Q: A phenylalanine on a strand, with glutamates and leucines nearby, marks this site on a predicted Lrp/AsnC family transcription regulator from Thermococcus. The binder is an antibody Fv, numbered sequentially along each chain.

Target, possibly a single domain: MEAFLLLVTDARNDDCVLERVLGLPQVFEVHRLYGYYDILARVSVEDPEELSEIQRELLNTGRVLLIETLICAEGAS

Starting design: VH: QVQLQESGPGLVKPSQTLSLTCSFSGFSLSDILYGVGWIRQPSGKGLEWLAYIMGSGRTFYNPSLKSRLTISKDTSKNQVSLKITSVTAADTAVYFCARMDFKIFDYWGQGTLVTVSS VL: DIQMTQSTSSLSASVGDRVTITCRASQRVGKNLAWYQQKPGKAVKLLIYYTDELQSGVPSRFSGSGSGTDYTLTISSLQQEDFATYFCQQGRTGTVTFGQGTKLEIK

Backbone model:
Amino acid sequence: MEAFLLLVTDARNDDCVLERVLGLPQVFEVHRLYGYYDILARVSVEDPEELSEIQRELLNTGRVLLIETLICAEGAS
Amino acid sequence: QVQLQESGPGLVKPSQTLSLTCSFSGFSLSDILYGVGWIRQPSGKGLEWLAYIMGSGRTFYNPSLKSRLTISKDTSKNQVSLKITSVTAADTAVYFCARMDFKIFDYWGQGTLVTVSS
Amino acid sequence: DIQMTQSTSSLSASVGDRVTITCRASQRVGKNLAWYQQKPGKAVKLLIYYTDELQSGVPSRFSGSGSGTDYTLTISSLQQEDFATYFCQQGRTGTVTFGQGTKLEIK
């Protein structure tokens, strides 16, 4: 199961969140963004529980204000 | 445009420290999404990853060799260095450096042969 | 630690053949799987990243697939220049491991 995570981070200095995202084994692609969202991450997970664990880990940084999760439709890629 | 080049001593005596330098162009480690890694290949054998350093300064080491390895960077000079202490004949190999673009090595140097011999 | 096994160390094939090289992970690596080509006297070349994404400049006859622990590199119509050694690589954890390599030789 693949998904996109769009993160809104605490202002200004988001390298802490970016480094946390880069350390996640399920993440295979990462971008900095301009606009409302600050980071895009693509993840590959076994099931929705693994996705929830990633979301919880990122929120536990205390520097992520919002996570928008977009689950990829099968065969779209 | 991305290019990497290894430089090293060619010949090192047993028990000495092997020092390698990777000089690169076409990217910078000021971007924390990039890193540089070292991979070696003994003659007729496969590839063995040694270490990488990210633009953030975080380092990662092959656990089986970690006690002997030190990787460092000089961002302003576009250089990454690797030291391997207490070398033996088992450390004889071609040594490659490569750019890491998020967990993959997309550009490699040509490699430099290091021979450990008395 | 995640071990990568390429069970076939060498493979003989002819120009025009469809060739499949396999790689098995000791545990799940998801999309964090890459394929490399090594020819004597040449730099190692990235072919495939994220399991199935083709690196820029790599011919479309190369493709990758896989799920769970089993991954394949396919060459749909082998060319003279494709005789080389092929390595898989995982990077799911903070550590990196390579398969042992599969040498593709002229039959």

How do the two meet?

A: The structures and binding effects here are all computed predictions, and none is an experimental finding. Heavy-chain Ile32, Leu33 and Ser56 lie along the target helix carrying Leu18, Glu19 and Leu22, while CDR-H3 reaches from that helix to the neighbouring strand. Light-chain Lys31 and Tyr50 rest on the phenylalanine you mention, target Phe28, and other light-chain residues reach target Pro25, Glu46 and Glu50. Each variant is compared with the parent, meaning the best design so far.

Q: True or false: relative to the parent, heavy-chain F102W in CDR-H3 would favor binding.

A: False; it is predicted to disfavor binding heavily. Heavy-chain Phe102 nestles against target Leu22 and the stretch from Val27 to Val30. With tryptophan, the complex has no reliable modelled arrangement, so the new contacts are unknown. The larger ring may simply not fit. Phenylalanine stays.

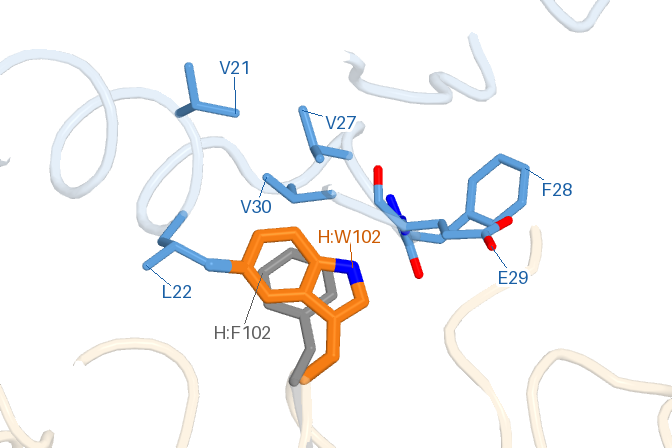
Heavy-chain F102W is shown with the old side chain gray, the new one orange, and target Val21, Leu22 and Val27 to Val30 blue. The close-ups each come from a single predicted structure, whose polar contacts are dashed; some don't hold up in repeat predictions, and the text doesn't count them.

Q: Does heavy-chain R58K, in CDR-H2, reduce binding?

A: No, predicted binding holds. Arginine only grazes target Glu19, and lysine does the same. Exchanging one long, positive side chain for another at so marginal a contact seems to matter little, and the parent is unchanged.

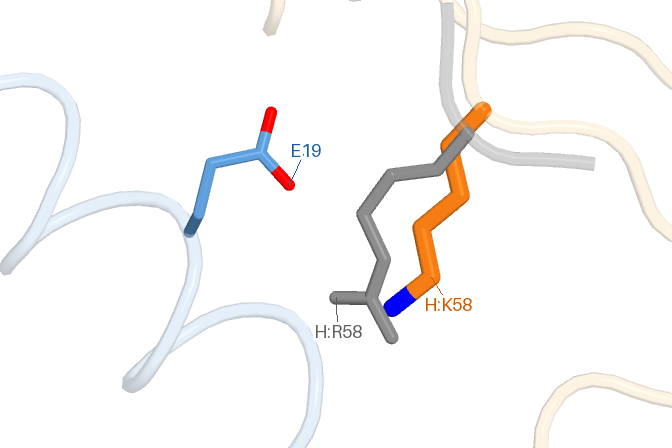
Heavy-chain R58K is shown beside target Glu19.

Q: True or false: light-chain R28Q with N32L, both in CDR-L1, makes the antibody a weaker binder.

A: True, it is predicted to become far weaker. In the parent, light-chain Arg28 forms a salt bridge with target Glu46, and light-chain Asn32 hydrogen-bonds to the backbone of target Pro25. The variant cannot be placed on the target with confidence. Glutamine lacks the charge and a leucine side chain cannot hydrogen-bond, so either substitution could be responsible. Neither is kept.

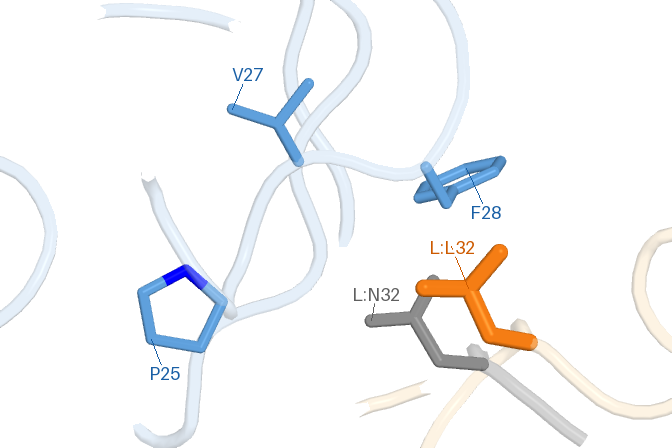
Light-chain N32L is shown with target Pro25, Val27 and Phe28.

Q: Could heavy-chain M54R, in CDR-H2, cost the binder some of its grip?

A: No, the modelled grip tightens. Methionine makes no consistent contact, whereas arginine forms a salt bridge with target Glu19 and leans on target Leu22. A long carbon stem with a positive tip plausibly suits a helix that presents an acid beside a hydrophobic residue. This variant becomes the parent.

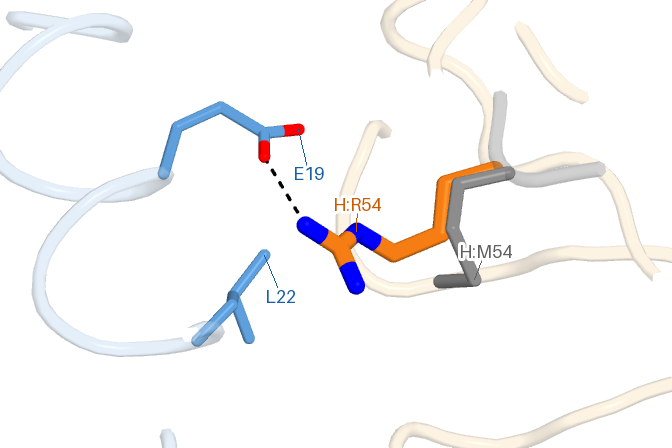
Heavy-chain M54R is shown with target Glu19 and Leu22.

Q: Would light-chain R92Y, in CDR-L3, tighten or loosen the grip?

A: Tighten it, by prediction. Tyrosine keeps the arginine's contact with target Pro25 and gives up its salt bridge with target Glu50, but light-chain Arg28 now pairs with that glutamate. Aromatic rings often sit well against proline, so the gain may come from better packing while the acid still has a partner. R92Y is carried forward with heavy-chain M54R.

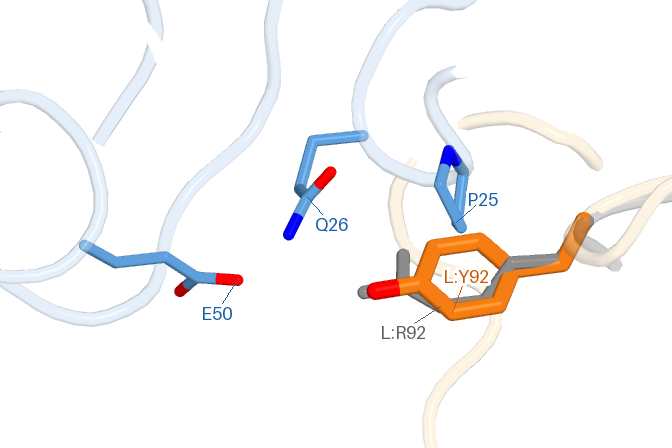
Light-chain R92Y is shown with target Pro25, Gln26 and Glu50.

Q: True or false: relative to this parent, heavy-chain R54Y with F102N would favor binding.

A: False; predicted binding is about the same. Heavy-chain Tyr54 still touches target Leu22 but loses the salt bridge to Glu19. Heavy-chain Asn102 trades the phenylalanine's broad packing for contact with target Glu29 and Val30, including a hydrogen bond to the Val30 backbone. Nearby, heavy-chain Lys103 shifts a backbone hydrogen bond from target Pro25 to Leu22, and light-chain Tyr50 gains one to target Phe28. Gains and losses may cancel, though this pair alone cannot separate them. The parent stands.

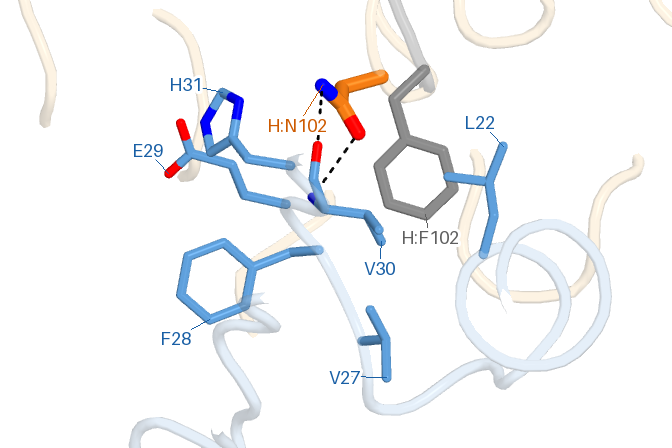
Heavy-chain F102N is shown with target Leu22 and Val27 to His31.

Q: Does heavy-chain R58S reduce binding?

A: No, binding is expected to hold. In the current parent, heavy-chain Arg58 forms a salt bridge with target Glu19, which serine scarcely reaches. Heavy-chain Ile32 also slips off that glutamate. The bridge appears dispensable, perhaps because heavy-chain Arg54 already engages the same acid. The substitution is not adopted.

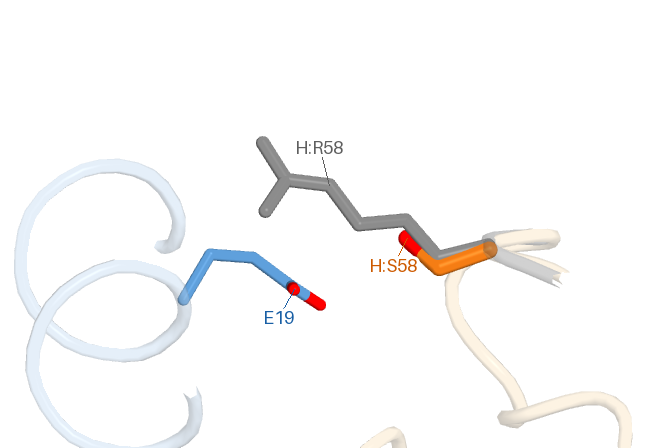
Heavy-chain R58S is shown beside target Glu19.

Q: True or false: heavy-chain R58S together with light-chain G30Y, in CDR-L1, makes a weaker binder.

A: True, predicted binding is much weaker. Heavy-chain Ser58 again gives up the bridge to target Glu19, but that is tolerated alone, which points to G30Y. Light-chain Gly30 just brushes target Ser44, while the tyrosine lies against target Gln26 and Glu50 and hydrogen-bonds to the latter. Those added contacts do not explain the drop. Heavy-chain Lys103 does lose its bond to the target Pro25 backbone, and replacing glycine may strain the loop or shift the fit. Both substitutions are left behind.

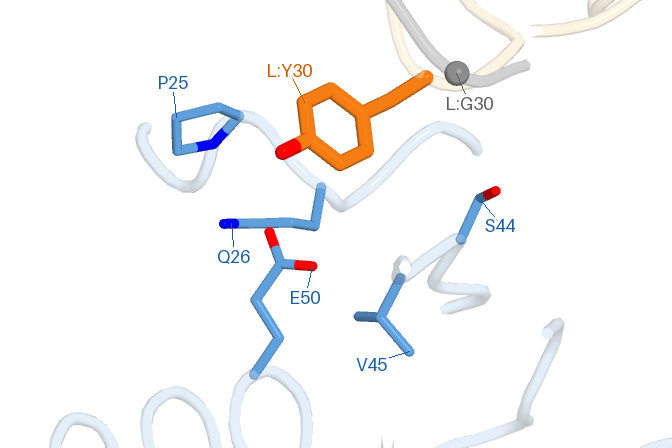
Light-chain G30Y is shown with target Pro25, Gln26, Ser44, Val45 and Glu50.

Q: Could light-chain K31F, also in CDR-L1, cost the binder some grip?

A: Yes, the computed grip loosens sharply. The lysine lies against target Glu2, Phe28 and Ser44 and forms a salt bridge with Glu2. Phenylalanine still meets target Glu2 and Phe28, but loses the bridge and the Ser44 contact. The likely cost is an acid left against a nonpolar ring without its positive partner. Lysine stays.

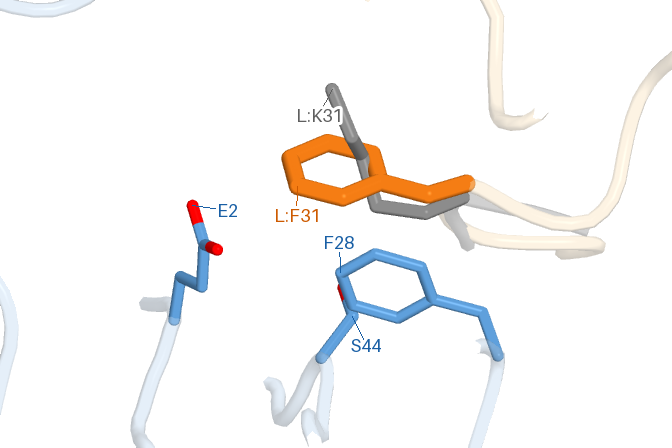
Light-chain K31F is shown with target Glu2, Phe28 and Ser44.

Q: Would heavy-chain F102A tighten or loosen the grip?

A: Neither, likely, as the prediction hardly moves. The ring's packing against target Leu22, Val27, Phe28 and Val30 shrinks to a faint touch on Leu22, while heavy-chain Leu33 picks up target His31. For all its contacts, the phenylalanine seems to contribute little net benefit. The parent remains as it is.

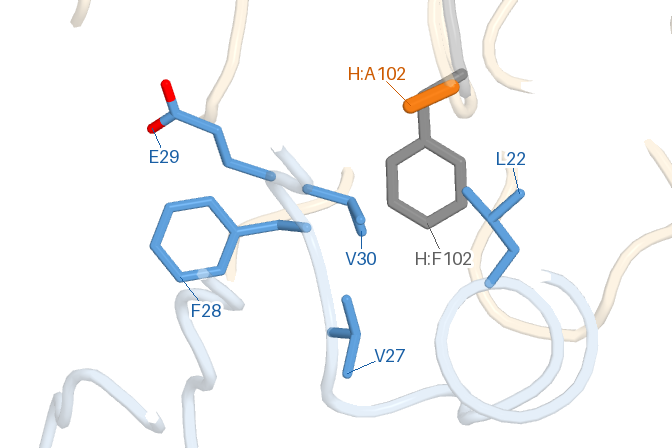
Heavy-chain F102A is shown with target Leu22 and Val27 to Val30.

Q: True or false: relative to the parent, heavy-chain R54H with F102W would favor binding.

A: False; it is predicted to disfavor binding severely. No trustworthy arrangement emerges to compare with the parent's contacts. Histidine is shorter than arginine and mostly uncharged, so it would be a poor replacement in the bridge to target Glu19. Tryptophan may again crowd the space by target Leu22 and Val30, consistent with its effect alone in the starting design, but the blame cannot be divided here. Neither is kept.

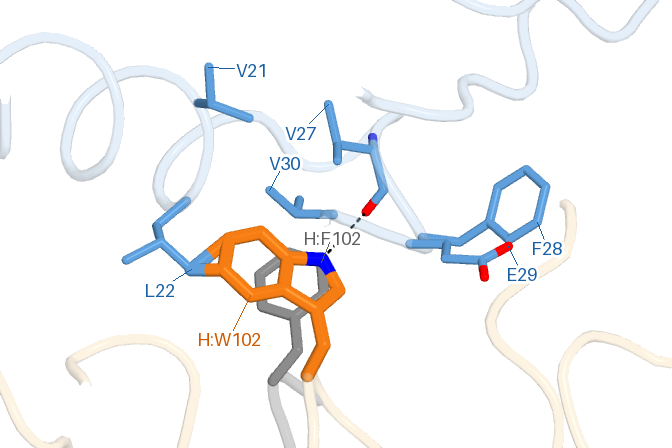
Heavy-chain F102W is shown with target Val21, Leu22 and Val27 to Val30.

Q: Does heavy-chain R58S combined with F102G reduce binding?

A: No, modelled binding holds. Glycine, like alanine, sheds the ring's packing and only skims target Leu22. Heavy-chain positions 54 and 58 both lose their salt bridges to target Glu19, although the new serine hydrogen-bonds to it. That bond may partly compensate, so a salt bridge there does not look essential in every setting. The parent is retained.

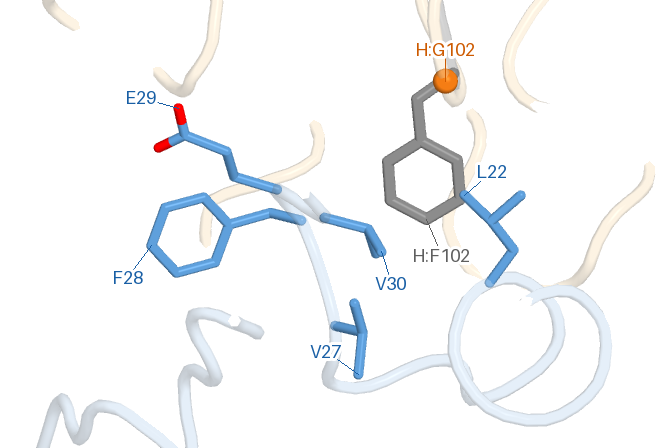
Heavy-chain F102G is shown with target Leu22 and Val27 to Val30.

Q: True or false: heavy-chain R54Y on its own makes a weaker binder.

A: True, it becomes far weaker in the prediction. Tyrosine keeps the contact with target Leu22 but loses the salt bridge to Glu19. Heavy-chain Ile32 also leaves that glutamate, and heavy-chain Lys103 loses its bond to target Pro25. A new hydrogen bond from heavy-chain Arg58 to the target Glu19 backbone apparently cannot make up the difference, and arginine stays at position 54. Since R54Y paired with F102N matches the parent, the asparagine evidently helps in that setting, possibly through its bond to the target Val30 backbone.

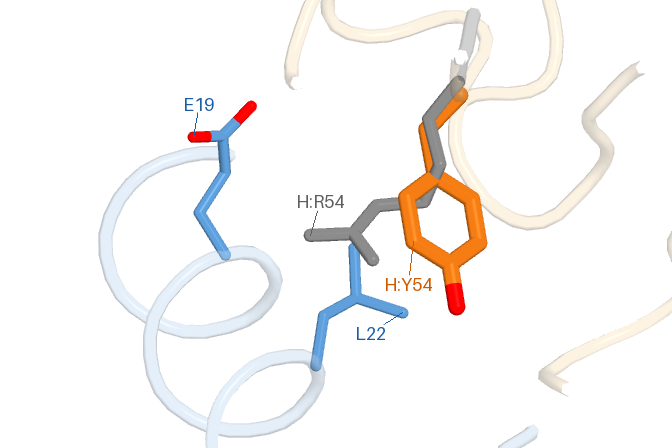
Heavy-chain R54Y is shown with target Glu19 and Leu22.

Q: Could heavy-chain R58N cost the binder some of its grip?

A: No, the predicted grip stays much as before. The salt bridge with target Glu19 becomes a hydrogen bond. Lysine, serine and asparagine are all tolerated here, which suggests that neither length nor charge is critical. The parent does not change.

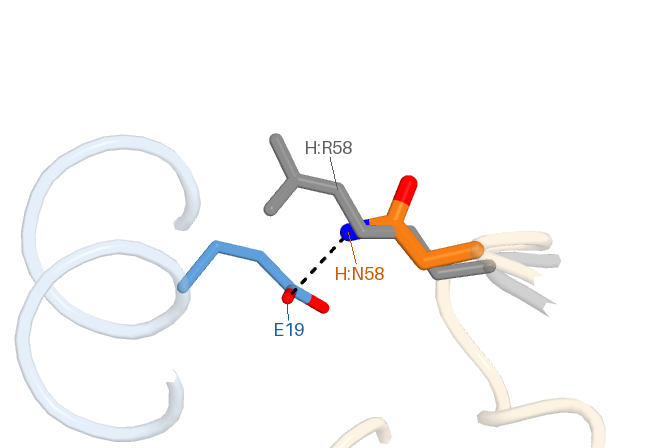
Heavy-chain R58N is shown beside target Glu19.

Q: Would heavy-chain F102Q together with light-chain Y50N, in CDR-L2, tighten or loosen the grip?

A: Tighten it, the prediction says. Heavy-chain Gln102 gives up target Val27 and Phe28, keeps Leu22 and Val30, and adds a hydrogen bond to the Val30 backbone. Light-chain Asn50 stays on target Phe28 but no longer reaches Glu29. Heavy-chain Lys103 moves a backbone bond from target Pro25 to Leu22 and settles against that leucine as heavy-chain Leu33 leaves it. One possible drawback is that light-chain Glu53 comes close to the like-charged target Glu29.

An amide that can both pack and bond to the strand's backbone may suit this spot better than a ring, but neither substitution appears alone, so the credit belongs to the pair. Both are carried forward.

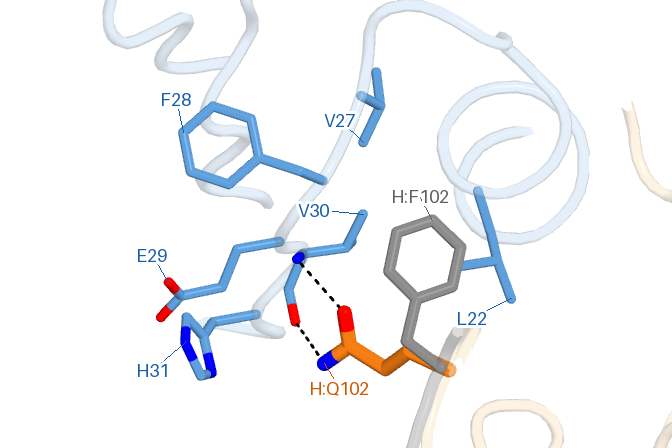
Heavy-chain F102Q is shown with target Leu22 and Val27 to His31.

Q: Which design comes out best overall?

A: The one with heavy-chain M54R and F102Q and light-chain Y50N and R92Y. It is predicted to bind far better than the start, and its interface is modelled with confidence. In it, light-chain Glu53 also forms a salt bridge with target Arg42, which may offset its closeness to target Glu29.

Final design: VH: QVQLQESGPGLVKPSQTLSLTCSFSGFSLSDILYGVGWIRQPSGKGLEWLAYIRGSGRTFYNPSLKSRLTISKDTSKNQVSLKITSVTAADTAVYFCARMDQKIFDYWGQGTLVTVSS VL: DIQMTQSTSSLSASVGDRVTITCRASQRVGKNLAWYQQKPGKAVKLLIYNTDELQSGVPSRFSGSGSGTDYTLTISSLQQEDFATYFCQQGYTGTVTFGQGTKLEIK

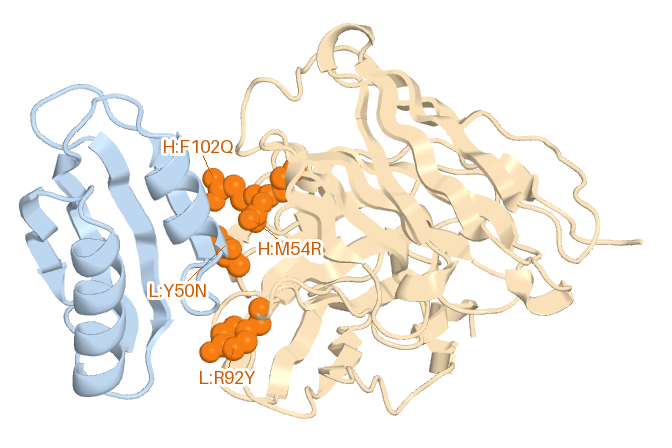
The whole final complex is shown with the target pale blue, the binder pale orange, and the side chains that differ from the start as orange spheres.

Q: What does this target want from a binder?

A: The predictions favor long, positive side chains where a target acid sits beside a hydrophobic residue: heavy-chain Arg54 at target Glu19 and Leu22, and light-chain Lys31 at target Glu2 and Phe28. They also favor light-chain Tyr92 against target Pro25, with light-chain Arg28 serving target Glu46 and Glu50.

The target backbone from Leu22 to Val30 offers hydrogen bonds, taken up in the best design by heavy-chain Gln102 and Lys103 and light-chain Asn32. Heavy-chain position 102 tolerates very small residues and does best as glutamine paired with light-chain Asn50, while heavy-chain position 58 accepts a range of polar side chains.

The predictions argue against replacing light-chain Arg28 and Asn32 together with glutamine and leucine. They also disfavor misplaced aromatic bulk: tryptophan at heavy-chain 102, tyrosine alone at heavy-chain 54, phenylalanine at light-chain 31 and, most likely, tyrosine in place of light-chain Gly30.